# Mutations in an antibody Fv modelled against a MarR family regulator

The target is a MarR family DNA-binding transcriptional regulator from Microbacteriaceae, possibly one domain of it.

Target sequence: MNEALNDDLRIALMRIVRRMRFERADDDISDGHLSALFVLWKEGAQTLGSLSEHERVTPPSMNRTVNALVESGLVTRTTSPDDGRKVLIEATDAGLEIARETKRRRAAWFARQLEALPPDERDALAAAAPILRKLADS

Starting Fv, with heavy (H:) and light (L:) chains each numbered sequentially: VH: QVQLQQPGAELVKPGASVRLSCKASGYTGRVALIYWVRQRPGQGLQSIGGILFLTGVTNFNERFKTKATLTVDKSSSIAYLQLNSLTSEDSAVYYCTRRPFTSEGDRRPYWGQGTLVTVSA VL: DIQMTQTTSSLSASLGDRVTISCRASQDIYNVLNWYQQKPDGTVKLLIYYASRLHSGVSSRFSGSGSGTDYSLTIKNLEQEDIATYFCQQANSDVFTFGGGTKLEIK

A model of the two together, with the target as the first chain:
């Protein structure tokens, strides 16, 4: 019983996430680069170390991602006004707009899926949302 | 091969406005920033500003904020640079270029052939 | 805006020579610096990106170096086809800027 629930729920969640990742503003930006933009959009300016920690990658790997994003005009590096040795990574207006548009498309797709459900199934998902959040938070 | 097409020349009078086109062909017109750069005779390259083709969001070199207007026509894949209140100092070749993609592989910028703008009475 | 300075506006050298072209930024640009070659007909070609990385298809006679605010382009075994103007360009900010250019001539 618990093994069937584990498999069904895990696979269903993976399929929803995979389907949602198909909804994005542009095919030319990789998922890893887009993920970094989402952190910057949501959390604001980051050091390389903190962004690496958010993405669970090594600092050299994140540095390569940031370099590509900077070269494409989607992020910038600046020195912190409070500490001249501290380097901050920040999304540009173009980077924020790409992150915002992708989130809008994913939300619109998911809203359409919810609207297609019977009301009792929508209510069940609403009740499950805090539980799913509890599972996602370590 | 060539992905950014520009008309060859424009002749305009002082005080007038001109709108320059840059037609992006193929896949390159969506996420990429299209930038405009000018080169006056015997001088270096000056960045004017850029526009995100997908949404129309812009950035400008401070010097050009009031001189230039950037727009896009997404349906025809054309970026536009409008120059206002033209003087002889605006006579130059105007290039459009695209910043490299973030994706792996080809980091080559694409440059238009340039439009020669001549401002004369 | 970040200002880019190429103090040498023209440079004469002989075929086979090694030349170095300098570029200075008004502030740290974190190695986000490109080198371009502009031929006399106006065509622009990327040579080096990220200060030191050779672009695909570019001769290994070209190399880039530097960090912080000071950068350079080196051309070894100078050839006739290298007659051009060379520009540095920062891409760290959302408004990029160019150096004034260095015209390379063969004497």
């Amino acid at each position: 019983m618990n093994e069937a629930l584990n498999d069904d729920l895990r696979i269903a969640l993976m399929r929803i996430v995979r389907r949602m990742r198909f909804e994005r503003a542009d095919d030319d930006i990789s998922d890893g680069h887009l993920s970094a933009l989402f952190v910057l959009w949501k959390e604001g300016a980051q050091t390389l170390g903190s962004l690496s920690e958010h993405e669970r990658v090594t600092p050299p790997s994140m540095n390569r991602t940031v370099n590509a994003l900077v070269e494409s005009g989607l992020v910038t590096r600046t020195t912190s006004p409070d500490d001249g040795r501290k380097v901050l990574i920040e999304a540009t207006d173009a980077g924020l707009e790409i992150a915002r548009e992708t989130k809008r498309r994913r939300a619109a797709w998911f809203a359409r899926q919810l609207e297609a459900l019977p009301p009792d199934e929508r209510d069940a998902l609403a009740a499950a949302a805090p539980i799913l959040r509890k599972l996602a938070d370590s | 091969q060539v992905q950014l097409q520009q008309p060859g020349a424009e002749l305009v009078k002082p005080g007038a406005s001109v709108r320059l086109s840059c037609k992006a062909s193929g896949y390159t017109g969506r996420v990429a920033l299209i930038y405009w750069v000018r080169q006056r005779p015997g001088q270096g390259l000056q960045s004017i500003g850029g526009i995100l083709f997908l949404t129309g969001v812009t950035n400008f070199n401070e010097r050009f904020k009031t001189k230039a207007t950037l727009t896009v026509d997404k349906s025809s894949s054309i970026a536009y640079l409008q120059l206002n209140s033209l003087t002889s100092e605006d006579s130059a070749v105007y290039y459009c270029t695209r910043r490299p993609f973030t994706s792996e592989g080809d980091r080559r910028p694409y440059w238009g052939q340039g439009t020669l703008v001549t401002v004369s009475a | 805006d970040i200002q880019m300075t190429q103090t040498t506006s023209s440079l004469s050298a002989s075929l086979g020579d090694r030349v170095t072209i300098s570029c200075r930024a008004s502030q740290d640009i974190y190695n986000v610096l490109n080198w371009y070659q502009q031929k006399p007909d106006g065509t622009v070609k990327l040579l080096i990106y990220y200060a030191s990385r050779l672009h695909s298809g570019v001769s290994s006679r070209f190399s880039g170096s530097g960090s912080g605010t000071d950068y350079s382009l080196t051309i070894k075994n100078l050839e006739q086809e290298d007659i051009a103007t060379y520009f540095c360009q920062q891409a760290n900010s959302d408004v990029f800027t160019f150096g004034g250019g260095t015209k390379l001539e063969i004497k």

All structures and outcomes here are computed, and none comes from a binding experiment.

## H:Pro100→Gly and H:Ser103→Asp

With H:Pro100→Gly and H:Ser103→Asp in CDR-H3, the mutant greatly underperforms the parent sequence, initially the starting Fv, in silico. In the parent, the H:Pro100 backbone hydrogen-bonds to target Ser72, and H:Ser103 grazes target Asp28. The mutant cannot be placed reliably. Glycine may loosen the loop, and aspartate may be repelled by Asp28, but the effects cannot be separated.

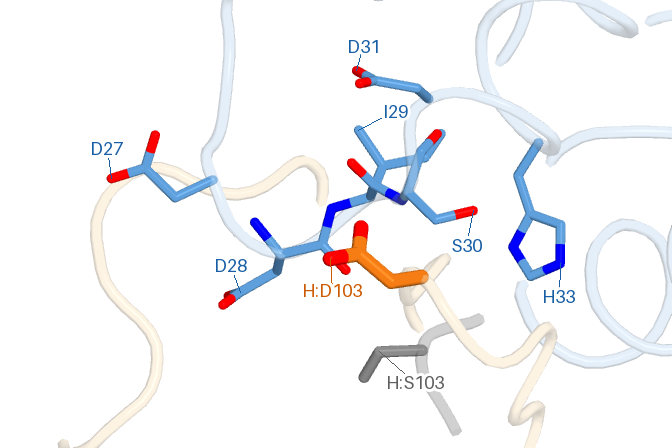
H:Ser103→Asp overlaid on the parent pose near target Asp27, Asp28 and His33, with the old side chain gray, the new one orange and target residues blue. These views use one predicted model apiece and draw its polar contacts as dashes; a bond that most other predictions lack is treated as absent in the text.

## H:Arg99→Gln

The single CDR-H3 mutation H:Arg99→Gln is far inferior by the score. Arginine rests against target Ser72 and Gly73, whereas glutamine yields no dependable complex. The loss probably reflects arginine's reach or positive charge beside this acidic part of the target.

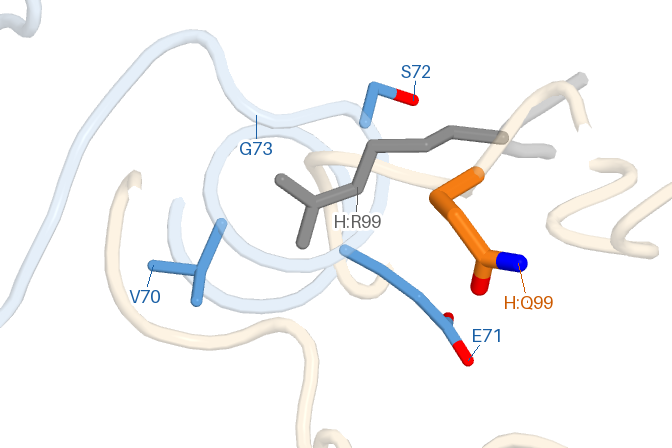
H:Arg99→Gln overlaid on the parent pose beside target Val70, Glu71, Ser72 and Gly73.

## H:Arg99→Met and H:Arg107→Val

Combining H:Arg99→Met with H:Arg107→Val makes the design underperform badly in silico. Besides altering the contact with target Ser72 and Gly73, it removes the CDR-H3 salt bridge from H:Arg107 to target Glu71. Neither hydrophobic replacement can pair with a carboxylate, and the mutant's position is uncertain. Either loss could be responsible.

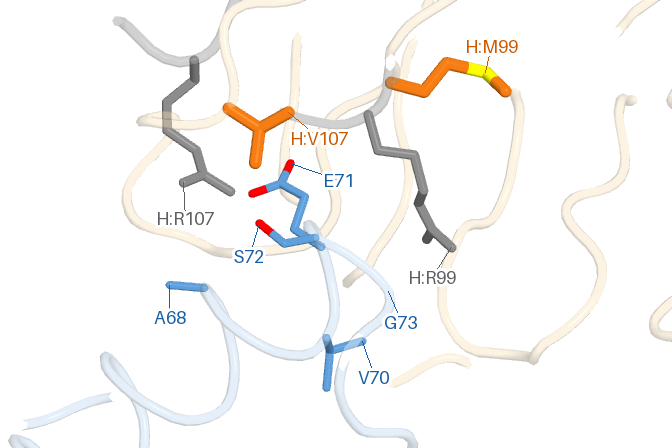
H:Arg99→Met and H:Arg107→Val overlaid on the parent pose near target Ala68, Glu71, Ser72 and Gly73.

## H:Phe101→Ser

H:Phe101→Ser, also in CDR-H3, performs about level with the parent sequence in silico. The ring lies against target Asp28, while serine only brushes Asp28 and Ser72. Elsewhere, H:Thr55 loses contact with target Glu97, and L:Asp94 comes near the like-charged target Asp93. The ring appears to contribute little here, but the parent is retained.

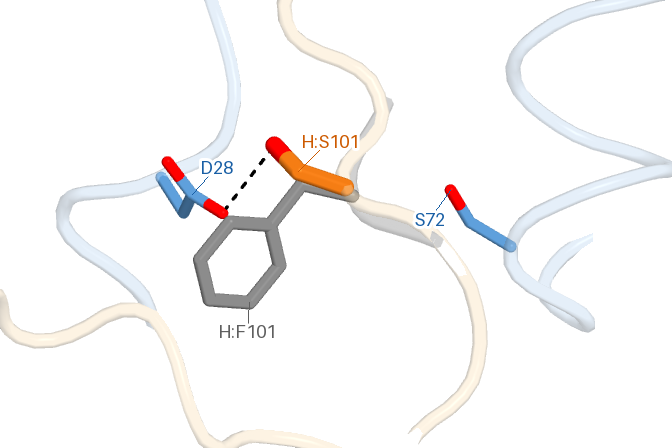
H:Phe101→Ser beside target Asp28 and Ser72.

## L:Tyr30→Arg and L:Tyr50→Trp

The mutant carrying L:Tyr30→Arg in CDR-L1 and L:Tyr50→Trp in CDR-L2 is much inferior by the score. L:Tyr30 lies against target Arg77 and Val87, and L:Tyr50 hydrogen-bonds to target Asn67 and Arg77. No convincing binding mode emerges for the mutant. Arginine may be repelled by Arg77, while tryptophan adds bulk and lacks tyrosine's hydroxyl.

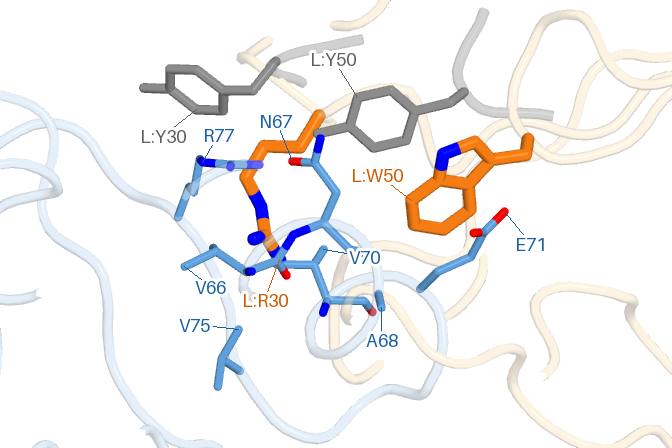
L:Tyr30→Arg and L:Tyr50→Trp overlaid on the parent pose near target Asn67, Val70, Glu71 and Arg77.

## H:Arg99→Gln and H:Thr102→Arg

Together, H:Arg99→Gln and H:Thr102→Arg underperform by a wide margin in silico. In the parent's CDR-H3, H:Thr102 contacts target His33 and Leu69, hydrogen-bonding to His33 and, through its backbone, to target Ser72. The mutant's placement is unresolved. Glutamine at H:99 is already very damaging alone, so we learn only that arginine at H:102 does not rescue it.

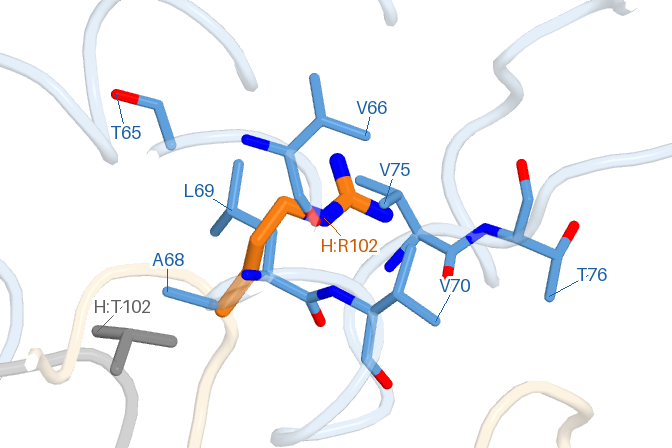
H:Thr102→Arg overlaid on the parent pose near target Ala68, Leu69, Val70 and Val75.

## H:Arg107→Thr and L:Asn34→Tyr

By the score, H:Arg107→Thr with L:Asn34→Tyr is inferior to the parent sequence. Threonine cannot replace the salt bridge to target Glu71. L:Asn34, in CDR-L1, has no lasting target contact, although a large ring there could disturb neighbouring loops. The mutant's modelled arrangement is too uncertain to distinguish these explanations.

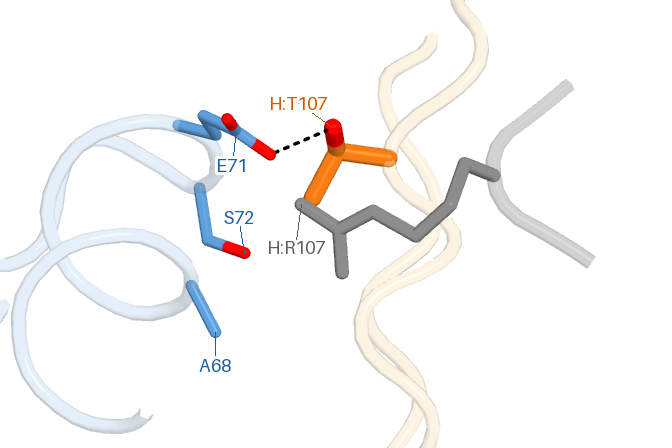
H:Arg107→Thr near target Ala68, Glu71 and Ser72.

## H:Thr102→Ile and L:Tyr30→Gly

Pairing H:Thr102→Ile with L:Tyr30→Gly gives a mutant that underperforms severely in silico. Isoleucine keeps threonine's branched shape but lacks a hydroxyl for target His33, and glycine strips away the ring beside target Arg77 and Val87. With two changes and no trustworthy pose, isoleucine's own effect remains unknown.

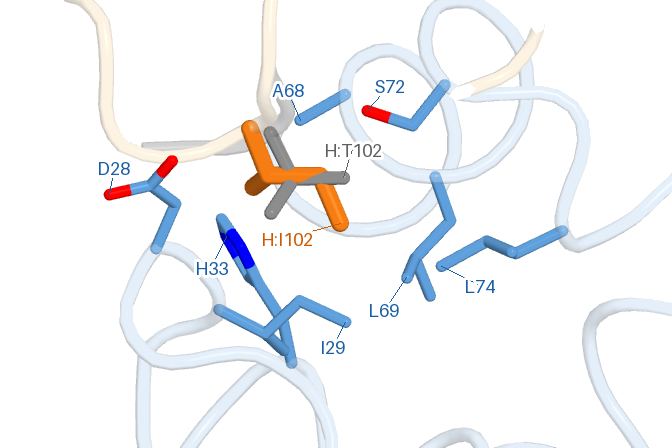
H:Thr102→Ile among target Ile29, His33, Ala68, Leu69 and Ser72.

## L:Tyr30→Phe

L:Tyr30→Phe outperforms the parent sequence in silico. The ring keeps its contacts with target Arg77 and Val87 and adds Thr78, while H:Leu54 in CDR-H2 gains target Ala25. Tyrosine makes no hydrogen bond to the target here, so removing its hydroxyl plausibly lets the ring settle better against these strands. This mutant becomes the parent sequence.

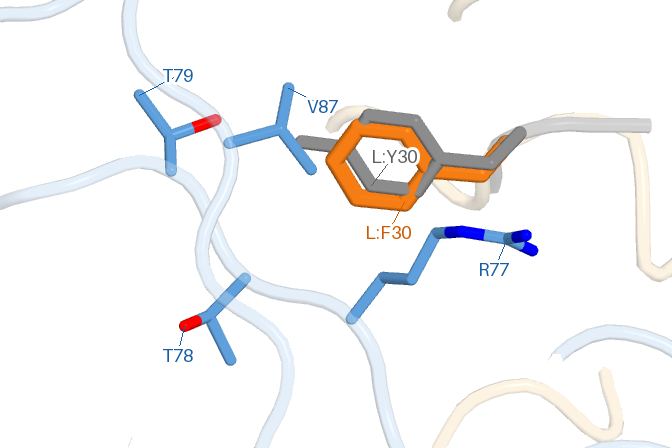
L:Tyr30→Phe against target Arg77, Thr78, Thr79 and Val87.

## H:Arg107→Tyr and L:Phe30→Tyr

H:Arg107→Tyr plus the reversion L:Phe30→Tyr is greatly inferior by the score. In the parent, H:Arg107 touches target Ala68 and pairs with Glu71, while L:Phe30 covers target Arg77, Thr78 and Val87. The mutant has no well-defined pose. Because tyrosine at L:30 is compatible with the starting complex, the missing salt bridge probably adds to the cost of the reversion.

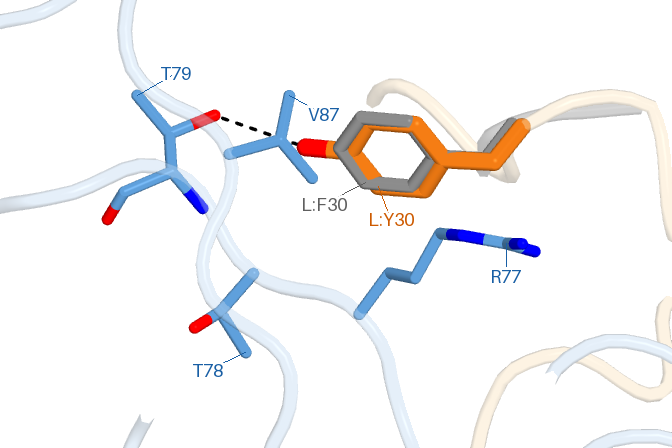
L:Phe30→Tyr beside target Arg77, Thr78, Thr79 and Val87.

## L:Phe30→Gly

On its own, L:Phe30→Gly strongly underperforms in silico. Glycine has no side chain to cover target Arg77, Thr78 and Val87, and the complex is no longer reliably predicted. This points to the ring as an anchor, although added loop flexibility may also matter. Losing that ring could likewise explain the earlier result with isoleucine at H:102.

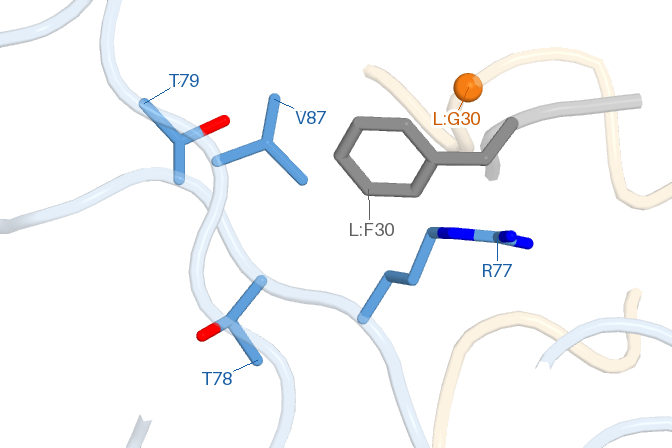
L:Phe30→Gly overlaid on the parent pose at target Arg77, Thr78, Thr79 and Val87.

## H:Ala32→Pro and H:Thr102→Leu

With H:Ala32→Pro in CDR-H1 and H:Thr102→Leu, the mutant is far superior by the score. In this parent, threonine touches target Leu69 and makes a backbone hydrogen bond to Ser72. Leucine nestles among target Ile29, His33, Ala68, Leu69 and Ser72, and its backbone bonds to Asp28. H:Gly29 also gains a backbone-to-backbone hydrogen bond with target Asp27, while H:Leu54 reaches target Ile98 and H:Pro100 reaches target Glu71.

Leucine seems to fill a largely nonpolar pocket. Neither residue at H:32 steadily contacts the target, but proline may help by shaping its loop, so the credit cannot be divided. Both mutations enter the parent sequence.

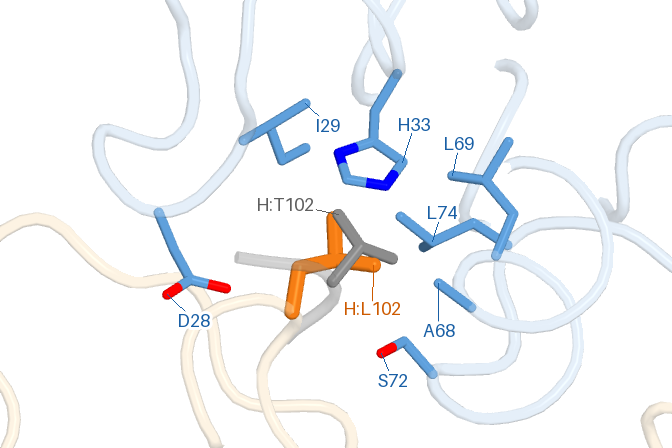
H:Thr102→Leu among target Asp28, Ile29, His33, Ala68, Leu69 and Ser72.

## H:Gly29→Ser and H:Phe101→Ser

The combination of H:Gly29→Ser in CDR-H1 and H:Phe101→Ser markedly underperforms in silico. H:Ser29 loses glycine's backbone bond to target Asp27, and H:Ser101 only skims target Asp28 and Ser72. Backbone hydrogen bonds from H:Val31 to target Asp26 and from H:Leu102 to Asp28 also disappear.

Since H:Phe101→Ser is neutral in the starting design, suspicion falls on H:29, where glycine may allow a backbone shape that serine resists. The parent has changed, however, so this remains an inference.

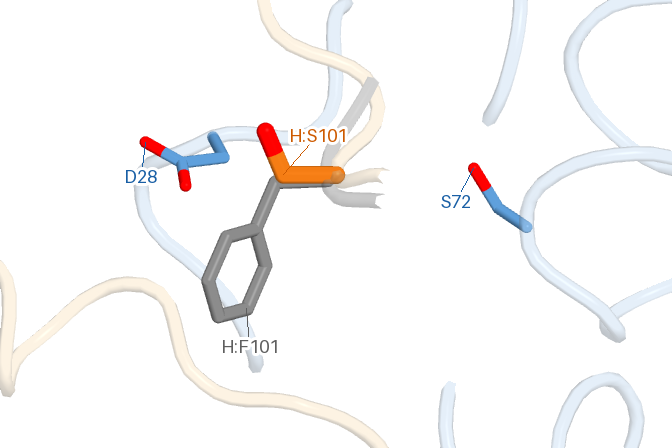
H:Phe101→Ser near target Asp28 and Ser72.

## L:Ala91→Met and L:Asp94→Pro

Two CDR-L3 mutations, L:Ala91→Met and L:Asp94→Pro, make the design superior by the score. Methionine lightly touches target Val70 and Glu71, where alanine has no stable contact. Proline keeps aspartate's contact with target Thr92 while removing a negative charge near target Asp93. L:Tyr50 gains a hydrogen bond to target Arg77, though L:Arg53 loses a salt bridge to Glu71. Relief of repulsion is a plausible explanation, but neither mutation is tested alone. Both are carried forward.

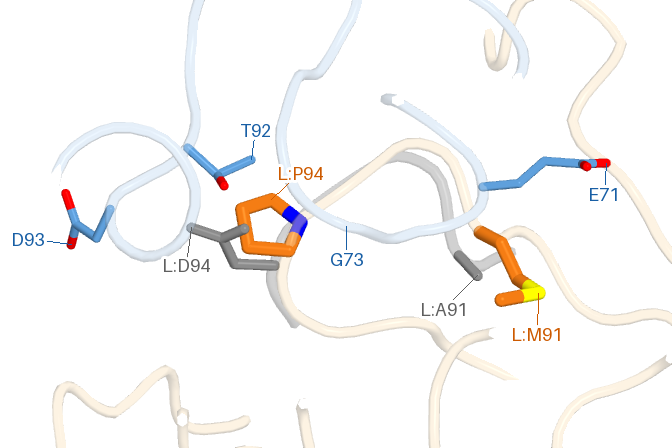
L:Asp94→Pro and L:Ala91→Met near target Glu71, Gly73, Thr92 and Asp93.

## H:Leu102→Lys and L:Tyr50→Asn

H:Leu102→Lys with L:Tyr50→Asn is far inferior to the parent sequence by the score. Lysine gives up leucine's pocket contacts and merely grazes target Ala68 and Ser72, perhaps because burying its charge is costly. Asparagine hydrogen-bonds to target Glu71 but loses tyrosine's bonds to Asn67 and Arg77. H:Arg99 gains a bond to the Glu71 backbone, yet CDR-H1 loses contacts with target Asp26, Asp27 and Asp28. Either mutation may drive the decline.

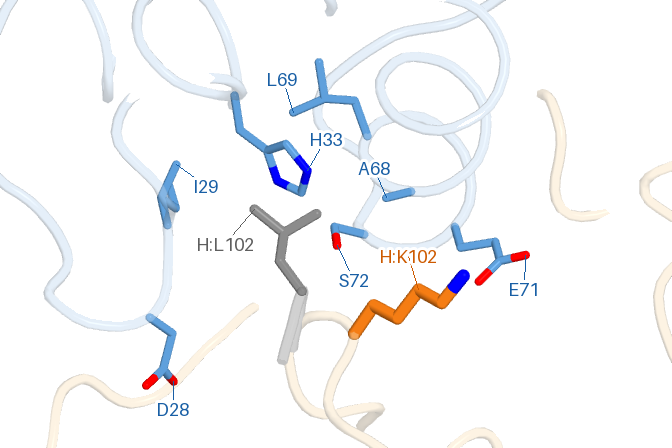
H:Leu102→Lys near target Ile29, His33, Ala68, Leu69 and Ser72.

## The resulting design

The best design carries H:Ala32→Pro, H:Thr102→Leu, L:Tyr30→Phe, L:Ala91→Met and L:Asp94→Pro. It far outperforms the starting Fv in silico, and its interface is predicted with confidence.

Final sequence: VH: QVQLQQPGAELVKPGASVRLSCKASGYTGRVPLIYWVRQRPGQGLQSIGGILFLTGVTNFNERFKTKATLTVDKSSSIAYLQLNSLTSEDSAVYYCTRRPFLSEGDRRPYWGQGTLVTVSA VL: DIQMTQTTSSLSASLGDRVTISCRASQDIFNVLNWYQQKPDGTVKLLIYYASRLHSGVSSRFSGSGSGTDYSLTIKNLEQEDIATYFCQQMNSPVFTFGGGTKLEIK

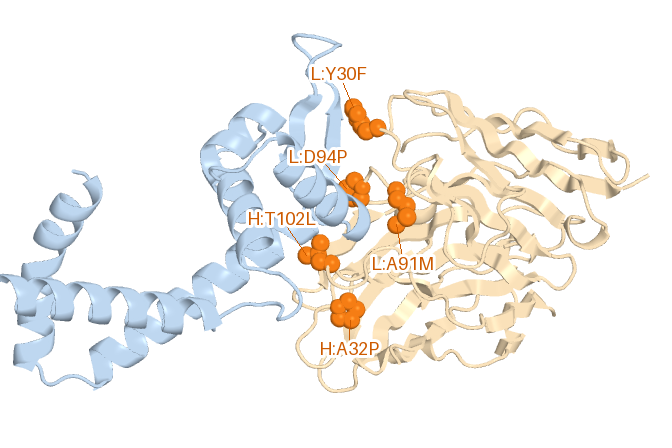
The final complex, with the target pale blue, the binder pale orange and side chains that differ from the start shown as orange spheres.

## What this target wants from a binder

The clearest predicted preferences, from single mutations, are arginine at H:99 beside target Ser72 and Gly73, and an aromatic ring at L:30 against target Arg77 and Val87, with phenylalanine ahead of tyrosine.

On the weaker evidence of paired mutations, the predictions favor leucine at H:102 in the pocket around target Ile29, His33 and Leu69, accompanied by proline at H:32. They also favor tyrosine at L:50 for target Asn67 and Arg77, arginine at H:107 near target Glu71, and uncharged proline at L:94 near target Asp93, accompanied by methionine at L:91. H:Gly29 and H:Pro100 appear worth keeping for the backbone hydrogen bonds they make to the target, while the ring at H:101 is dispensable, at least in the starting design.

The predictions argue against removing the L:30 ring or replacing H:Arg99 and, more tentatively, against a charge in the H:102 pocket or acidic side chains facing target Asp28 and Asp93.